# An antibody Fv against a cupin domain

The target is a cupin type-2 domain-containing protein from Eubacteriales.

Target sequence: MEIVNFLRQPAQIESVHGGEGLCRNCRVLGPESFDTPVRFLYYTVLPSGASFGEHTHGDDNEVYLVLEGSGLYSMNGEAASVEAGDVLINKPFAFHFLKNTGDSEMRVLVFEVYNR

Starting Fv, numbered sequentially along each chain: VH: EVKLHQSGAELVNPGASVKISCKAPGYTFTSYNMEWVKQRPGHGLEWIGEIIPRNGRTNYNEKFKDKATFTADTSSNTAYMQLSSLTSDDSAVYYCAKGAGFYWGQGTTVTVSS VL: DIELTQSPSSMYASLGERVTITCKASQDISGVLNWFQQKPGKSPKTLIYHTNRLKDGVPSRFSGSGSGQDYSLIISSLEFEDMGIYYCLQYYSRPLTFGGGTKLELK

Computed backbone of the complex, before any changes:
């Protein structure tokens, strides 16, 4: 049994995918924690105006779970406004980005699943 | 296939209201913002505002906040824009557009007569 | 509000010519800019999203570039069907704003 509290894990202060601003980026679990094709689980805190830079995925799904805050999300050029409770599914080979457009921190869980 | 279909042309009297519909089948209606855009000859494209069908929230261009009202019906995948207190300046083609203009409706011509 | 200034407002070009249309933002928009083509009597059609990403089905002669405040749409070899008006749009912040348009006519 592995139990991890992502609120208590150390975070790196870094740019995510070359995006705007510096985010608190915590690698909560890596592939070593999974017996199935889950690549990682991250907890990322985006200050106001910060973003995950635009990038293209490989043959996987990447899922963002918005825990707090609001922002602008785009997948393959199609934009959506997102808020807490939204689940964002980045499709294989999709180009996407996420920006915190709110006045407070945006808190996101991120995980990625390989195609079997 | 994404295919935004707007309601037909309107000829209306000054001071009246009009409600334009935008039927949006072919994708998950609640996932994307629906934008509304005005086009007059010589004025290019103007963003009126948007609705987020997932939660009903709206963002209006300040220029249009007293002119336009957005609603969405998630059971019929249809967005609506009501224009009120019409004047000749409101005569234009109005578009709905999905996801920052990635797909556009065919346009609805509104003509305000005397 | 973020202003987008397109240049030129209109132009004539010959078939096979390389055409460049520019869009300058009043502030840094971090590449969050799309390009559209509109033919007479038709709705706008997306060509390029997020600065330089070609929408599926758009001919490869279209490309985009830029960063910060300065963006360009490029047609590498003009074809007859490319006549129309071209617009840029920023969706970096609300309100969304369009450039004034560039009318492209064949010589």
């Amino acid at each position: 049994m592995e139990i991890v509290n992502f609120l208590r894990q150390p975070a790196q202060i870094e740019s995510v995918h070359g995006g705007e601003g510096l985010c608190r980026n915590c690698r909560v679990l890596g592939p070593e924690s999974f017996d199935t094709p889950v690549r990682f689980l991250y907890y990322t805190v985006l200050p106001s105006g910060a973003s995950f830079g635009e990038h293209t995925h490989g043959d996987d799904n990447e899922v963002y779970l918005v825990l707090e805050g609001s922002g602008l999300y785009s997948m393959n050029g199609e934009a959506a406004s997102v808020e807490a409770g939204d689940v964002l599914i980045n499709k294989p080979f999709a180009f996407h980005f996420l920006k915190n457009t709110g006045d407070s921190e945006m808190r996101v869980l991120v995980f990625e699943v390989y195609n079997r | 296939e994404v295919k935004l279909h707007q309601s037909g042309a309107e000829l209306v009297n000054p001071g009246a209201s009009v409600k334009i519909s935008c039927k949006a089948p072919g994708y998950t209606f609640t996932s994307y913002n629906m934008e509304w855009v005005k086009q007059r000859p010589g004025h290019g494209l103007e963003w009126i505002g948007e609705i987020i069908p997932r939660n009903g929230r709206t963002n209006y261009n300040e220029k249009f906040k007293d002119k336009a009202t957005f609603t969405a019906d998630t059971s019929s995948n249809t967005a609506y824009m009501q224009l009120s207190s019409l004047t000749s300046d409101d005569s234009a083609v109005y578009y709905c557009a999905k996801g920052a203009g990635f797909y556009w409706g065919q346009g609805t011509t509104v003509t305000v007569s005397s | 509000d973020i202003e987008l200034t397109q240049s030129p407002s209109s132009m004539y070009a010959s078939l096979g010519e390389r055409v460049t249309i520019t869009c300058k933002a009043s502030q840094d928009i971090s590449g969050v800019l799309n390009w559209f083509q509109q033919k007479p009597g038709k709705s706008p059609k997306t060509l390029i999203y997020h600065t330089n990403r070609l929408k599926d089905g758009v001919p490869s002669r279209f490309s985009g570039s830029g960063s910060g405040q300065d963006y360009s749409l490029i047609i590498s070899s003009l074809e007859f069907e490319d006549m129309g008006i071209y617009y840029c749009l920023q969706y970096y912040s609300r309100p969304l704003t369009f450039g004034g348009g560039t009318k492209l006519e064949l010589k």

Every structure and every change in binding described here comes from computation, not from measurement.

## The heavy-chain loops and CDR-L2

With heavy Asn33Ile/Phe102Leu, the predicted affinity for the target falls sharply. In the starting design, heavy Asn33 hydrogen-bonds to both the backbone and the side chain of target Ser81, while heavy Phe102 rests against target Asn76, Gly77 and Glu78. The mutant cannot be placed reliably on the target. An isoleucine side chain cannot form hydrogen bonds, which may matter, but the two substitutions cannot be judged separately. The starting sequence remains the working design.

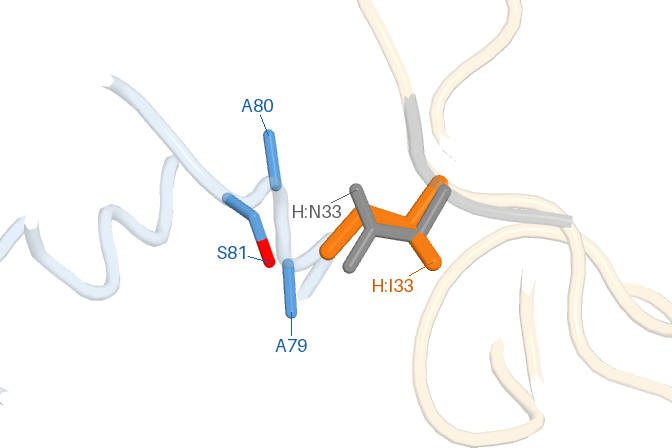
Heavy Asn33Ile laid onto the earlier pose, with the old side chain gray, the new one orange, and target Ala79, Ala80 and Ser81 blue. Here and below, any dashes link polar atoms that lie close in one sampled model; the description keeps to bonds found in a majority of the models.

Light Arg53Tyr leaves the modelled hold on the target looser than that of the working design. The arginine, in CDR-L2, hydrogen-bonds to target Thr56 and lies against target Phe95; with tyrosine, no dependable binding arrangement emerges. Target Glu54 is nearby, so a flexible, positive side chain probably suits this spot better than a neutral ring. The mutant is set aside.

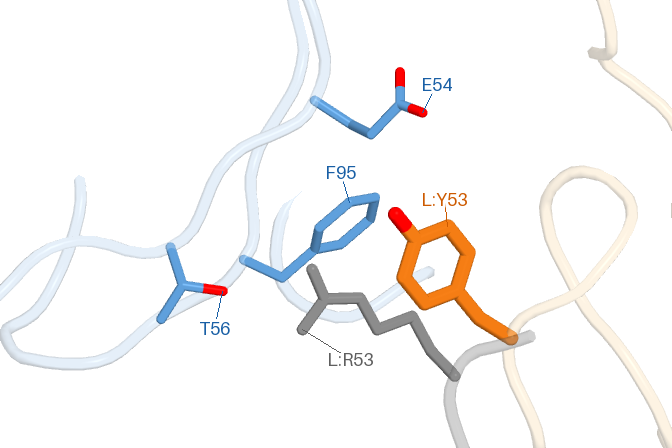
Light Arg53Tyr beside target Glu54, Thr56 and Phe95.

For heavy Asn33Asp, the computed verdict is that binding holds about steady. Aspartate keeps both hydrogen bonds to target Ser81 and the packing against target Ala80 and Ser81. It has nearly the shape of asparagine and also accepts hydrogen bonds, which suggests that geometry matters more than charge at this CDR-H1 position. The working design keeps asparagine.

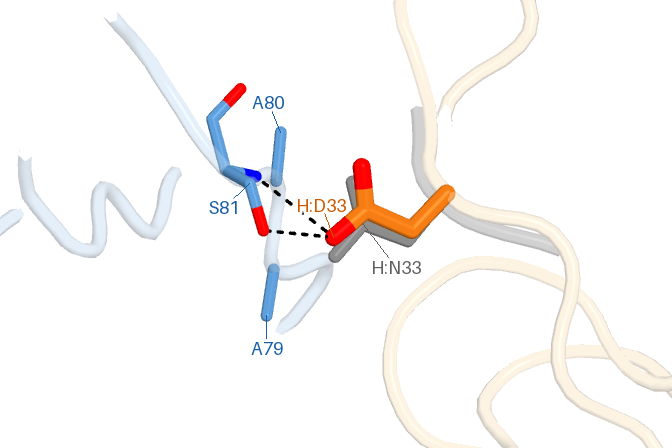
Heavy Asn33Asp with target Ala79, Ala80 and Ser81.

Once heavy Ser31Lys is introduced, the predicted interaction weakens greatly. The serine, also in CDR-H1, only grazes target Ala80, yet the lysine mutant has no convincing placement on the target. The contacts do not explain so large a loss, a reminder that a residue with little contact is not necessarily free to change. Serine stays.

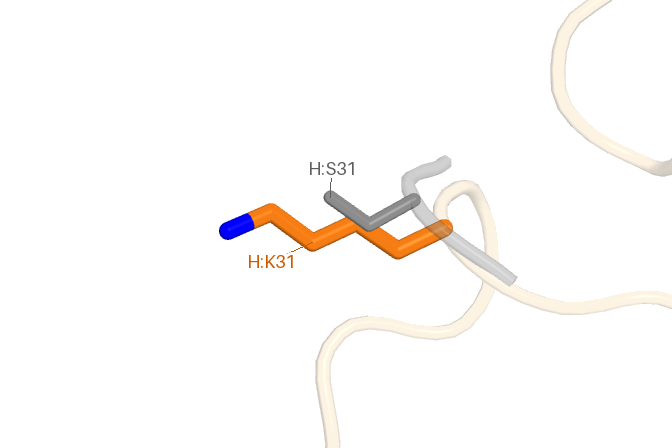
Heavy Ser31Lys, with no target residue close enough to be drawn.

The model suggests that heavy Ala100Phe leaves affinity higher than before. The alanine in CDR-H3 scarcely reaches target Ala79, whereas phenylalanine spreads across target Leu72, Ala79 and Ala80. Covering this nonpolar patch with a large ring is the likely source of the gain.

The surrounding interface adjusts too. Light Val32 now meets target Leu72, and light Ser30 gains packing and a backbone hydrogen bond with target Lys99. Heavy Asn33 loses its packing against target Ala80 and Ser81, and heavy Ile52 its packing against that serine. Heavy Phe100 is carried forward in the working design.

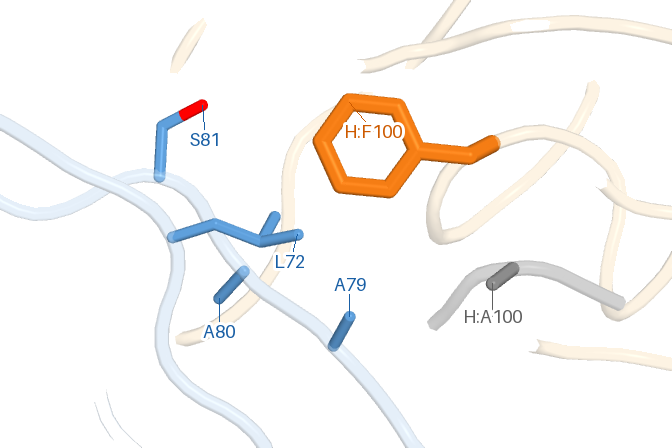
Heavy Ala100Phe with target Leu72, Ala79, Ala80 and Ser81.

## Around CDR-H2 and CDR-L3

With heavy Arg54Thr, the computed affinity drops steeply. This CDR-H2 arginine lies against target Asp86, forms a salt bridge with it, and hydrogen-bonds to the backbone of target Ser81. Threonine is uncharged and probably too short to span those partners, and the mutant yields no trustworthy complex. Arginine is retained.

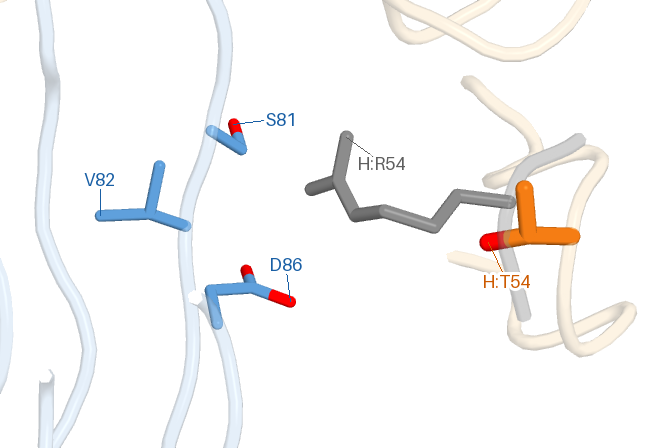
Heavy Arg54Thr near target Ser81, Val82 and Asp86.

Light His50Asn/Tyr92Phe leaves the predicted hold on the target about as it was. In the current working design, light His50 touches target Phe97, and asparagine does the same. Light Tyr92 lies against target Lys99 and Thr101, while phenylalanine keeps only the threonine contact. Neither the histidine ring nor the tyrosine hydroxyl appears essential, although opposing effects could be cancelling. Neither substitution is adopted.

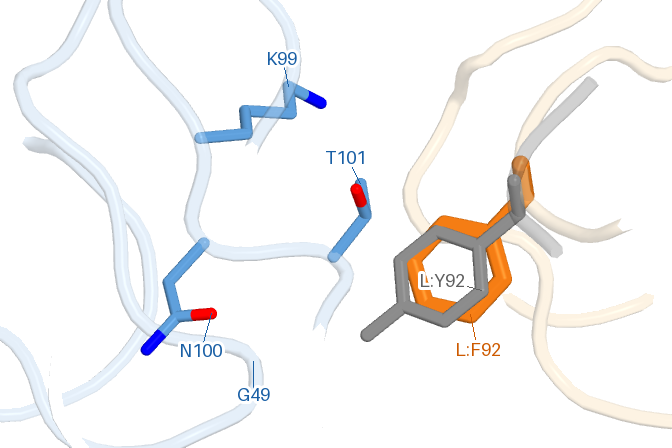
Light Tyr92Phe with target Gly49, Lys99, Asn100 and Thr101.

The modelled verdict on heavy Asn55Lys is essentially unchanged binding. The asparagine hydrogen-bonds to target Glu83; lysine instead lies along that glutamate and forms a salt bridge. An added charge pair need not help, perhaps because stripping water from the charges offsets their attraction, or because heavy Arg57 already pairs with the same glutamate. Asparagine stays.

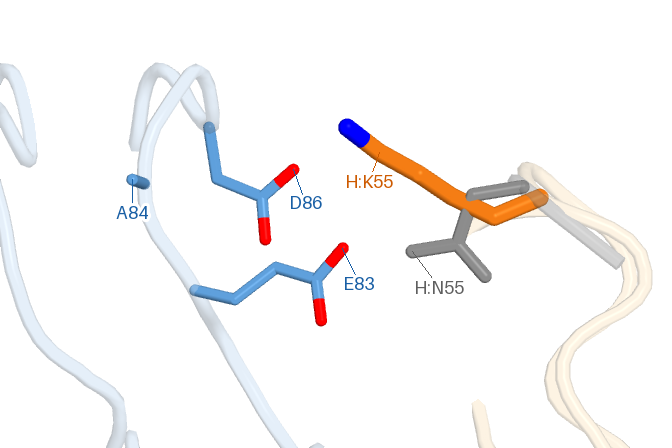
Heavy Asn55Lys near target Glu83, Ala84 and Asp86.

Once light Tyr91Val is introduced, the computed interaction becomes far weaker. The CDR-L3 tyrosine now sits against target Leu72, part of the patch that heavy Phe100 covers. The valine mutant has no well-defined position on the target and is dropped. Valine is nonpolar but much shorter, so reach and shape seem to count here as well as hydrophobicity.

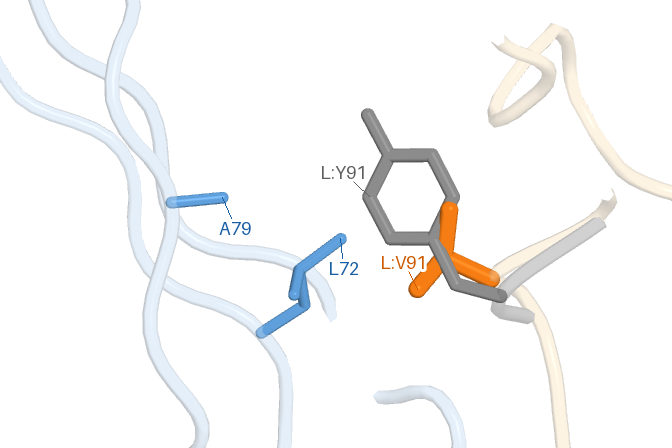
Light Tyr91Val laid onto the earlier pose, with target Leu72 and Ala79.

The model suggests that heavy Phe102Met/light Tyr91Gly leaves affinity far lower than before. Both substitutions remove a ring, the heavy one from target Glu78 and the light one from target Leu72, and the resulting complex is too uncertain to supply new contacts. The loss is consistent with the valine result at light 91, but the share belonging to each substitution is unknown. Both are discarded.

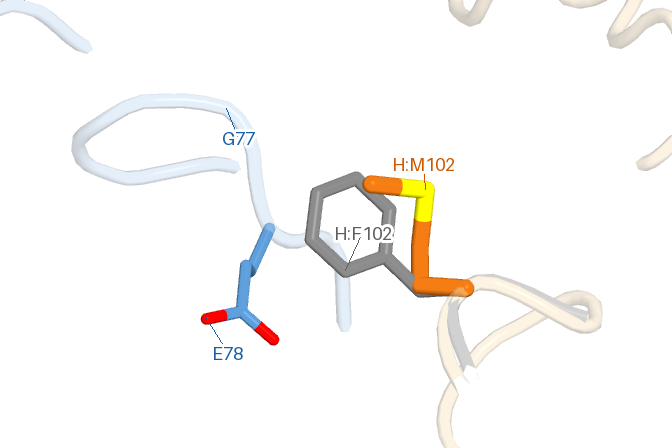
Heavy Phe102Met laid onto the earlier pose, with target Gly77 and Glu78.

With heavy Arg54Tyr, the expected affinity falls a long way, and the Fv finds no reliable placement. Tyrosine is much larger than threonine and can donate a hydrogen bond, but it cannot replace the salt bridge to target Asp86. Bulk and polarity together are apparently not enough, and the working design is unchanged.

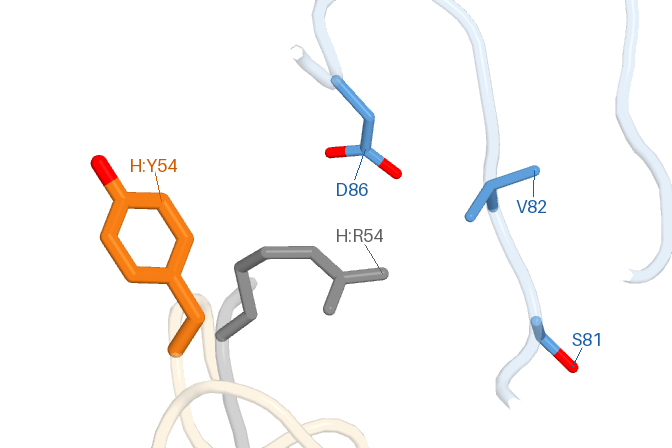
Heavy Arg54Tyr superimposed on the earlier pose, near target Ser81, Val82 and Asp86.

Heavy Arg54Glu leaves the modelled hold on the target much looser, again without a credible bound structure. Glutamate would bring a negative charge toward target Asp86, and its side chain has no donor for the backbone of target Ser81. Small, aromatic and acidic replacements all fare badly, which points to a need for arginine's combination of length, positive charge and hydrogen-bond donors. Arginine stays.

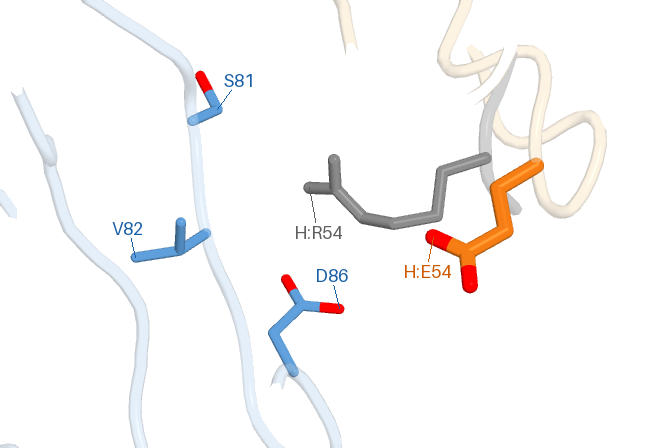
Heavy Arg54Glu superimposed on the earlier pose, near target Ser81, Val82 and Asp86.

## The target strand from Glu78 to Ser81 and the light-chain contacts

For heavy Phe102Ala/light Arg53Lys, the predicted verdict is improved binding. Alanine still touches target Glu78, and the framework residue light Tyr49 now reaches that glutamate too, possibly because removing the ring makes room. By this stage light Arg53 forms a salt bridge with target Glu54 and rests on target Phe95, and lysine preserves both contacts. Unlike the earlier tyrosine, it retains the positive charge. Either substitution or both could produce the gain, and they enter the working design together.

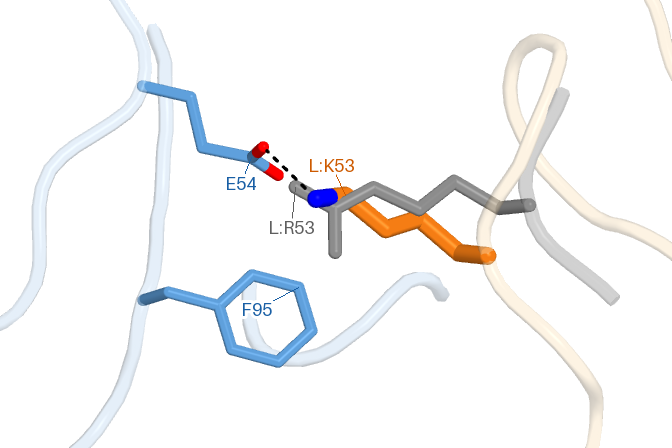
Light Arg53Lys with target Glu54 and Phe95.

Once heavy Asn33Asp is introduced into this updated design, the computed interaction persists almost unaltered. Both hydrogen bonds to target Ser81 survive and aspartate adds packing against it, while light Ser30 loses its packing against target Lys99. The two similarly shaped side chains thus look interchangeable in both backgrounds. Asparagine is kept.

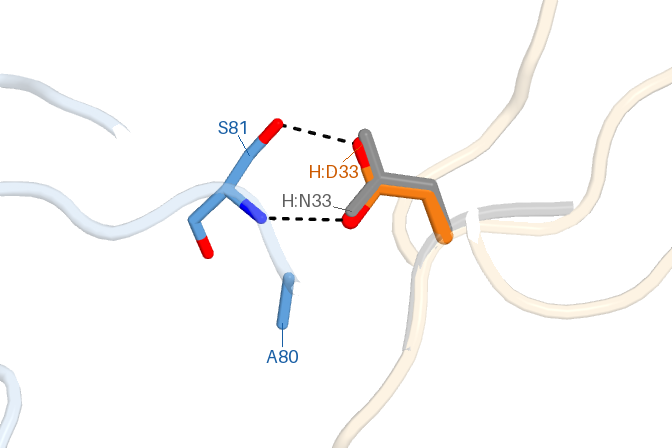
Heavy Asn33Asp beside target Ala80 and Ser81.

The model suggests that light Tyr92Leu raises affinity for the target. Tyrosine contacts target Lys99 and Thr101, whereas leucine contacts only the lysine, and light Ser30 and Val32 both lose their packing against that lysine. The contacts alone do not explain the gain. Leucine may simply fit the hydrocarbon stretch of the lysine side chain more comfortably than a rigid ring does. Light Leu92 joins the working design.

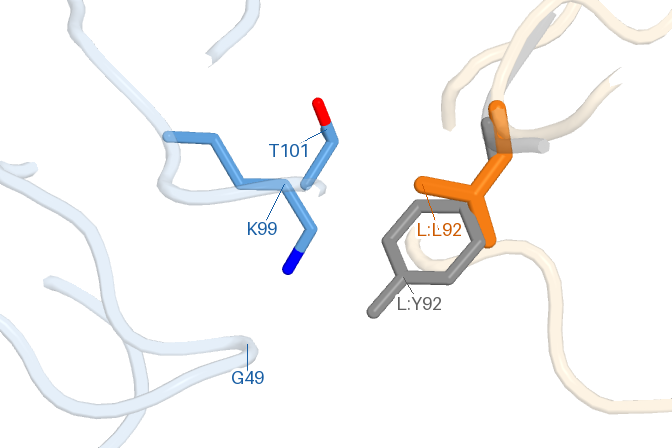
Light Tyr92Leu with target Gly49, Lys99 and Thr101.

With heavy Ile52Pro, the predicted affinity falls. Isoleucine only brushes target Ser81, and proline makes no consistent contact at all. More telling is that heavy Asn33 loses its hydrogen bond to the backbone of that serine. Proline restricts backbone geometry, so it may reshape CDR-H2 and disturb the neighbouring loop. Isoleucine is retained.

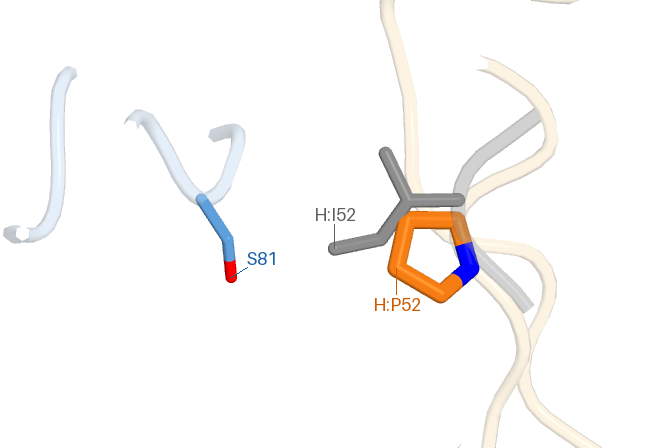
Heavy Ile52Pro near target Ser81.

Light Ser30Leu/Leu92Ile leaves the computed hold looser than that of the working design. In CDR-L1, leucine touches target Glu20 but cannot make serine's hydrogen bond to it. At light 92, isoleucine, which branches closer to the backbone than leucine, only skims target Lys99 and Thr101, although light Val32 regains contact with the lysine. The lost hydrogen bond and the poorer packing are both plausible causes, and neither substitution is kept.

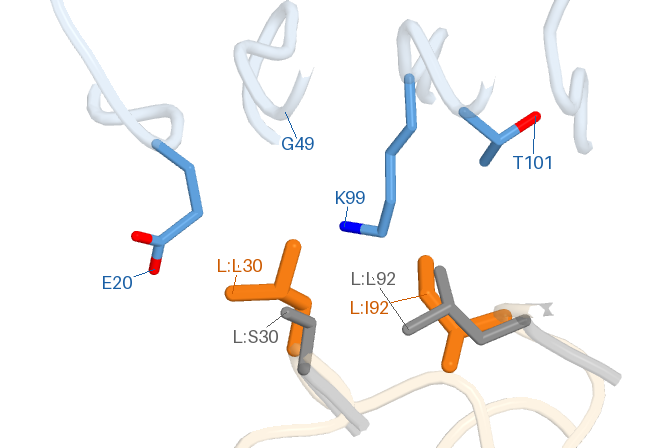
Light Ser30Leu/Leu92Ile with target Glu20, Gly49, Lys99 and Thr101.

The modelled verdict on light Tyr91Trp is worsened binding. Tryptophan keeps the contact with target Leu72 and adds target Ala79, while heavy Tyr32 gains a hydrogen bond to target Glu78. However, heavy Ala102 and light Tyr49 lose their packing against that glutamate, and light Val32 no longer rests on target Leu72. The larger ring seems to win its own contacts at its neighbours' expense. Taken with the valine result, this suggests that tyrosine is near the preferred size, and it stays.

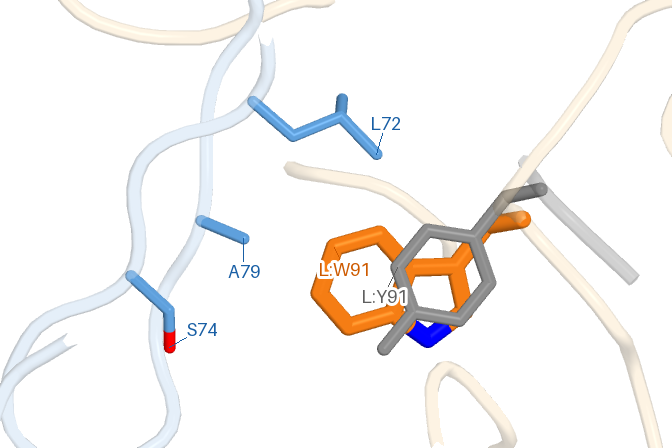
Light Tyr91Trp with target Leu72, Ser74 and Ala79.

## The interface as a whole

The best design overall carries heavy Ala100Phe/Phe102Ala and light Arg53Lys/Tyr92Leu. It is predicted to bind far better than the starting Fv, and its interface is modelled with confidence.

Final sequence: VH: EVKLHQSGAELVNPGASVKISCKAPGYTFTSYNMEWVKQRPGHGLEWIGEIIPRNGRTNYNEKFKDKATFTADTSSNTAYMQLSSLTSDDSAVYYCAKGFGAYWGQGTTVTVSS VL: DIELTQSPSSMYASLGERVTITCKASQDISGVLNWFQQKPGKSPKTLIYHTNKLKDGVPSRFSGSGSGQDYSLIISSLEFEDMGIYYCLQYLSRPLTFGGGTKLELK

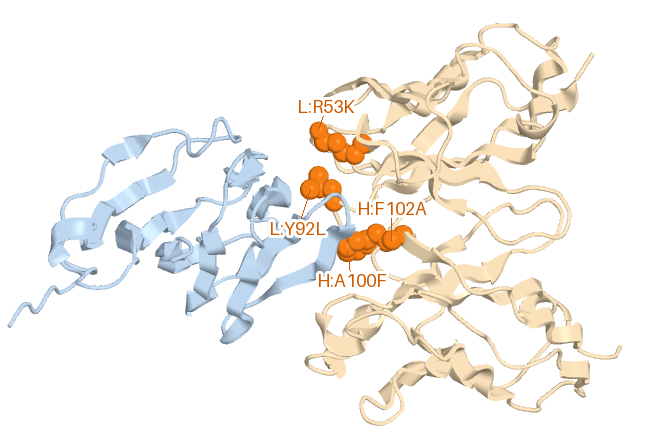
The whole final complex, with the target pale blue, the binder pale orange, and the side chains that differ from the start as orange spheres.

The predictions favor a binder that covers the nonpolar patch of target Leu72, Ala79 and Ala80 with suitably sized rings: phenylalanine at heavy 100 and tyrosine at light 91, supported by light Val32. Beside that patch, they favor arginine at heavy 54 to link target Asp86 with the backbone of target Ser81, and a compact hydrogen-bonding residue, asparagine or aspartate, at heavy 33.

The target's other acidic residues at the site meet positive or polar partners in the best model. Heavy Lys98 pairs with target Glu78, heavy Arg57 with target Glu83, and light Lys53 with target Glu54, while light Ser30 hydrogen-bonds to target Glu20. The two heavy-chain pairings are untested by substitution. Leucine is favored at light 92, against target Lys99, and alanine suffices at heavy 102, at least alongside light Lys53.

The predictions argue against replacing heavy Arg54, shrinking or enlarging light Tyr91, or introducing lysine at heavy 31, proline at heavy 52 or tyrosine at light 53. They also disfavor light Leu30 and Ile92 as a pair. An extra contact or salt bridge does not reliably raise predicted affinity here, so each side chain is best judged together with its effect on its neighbours.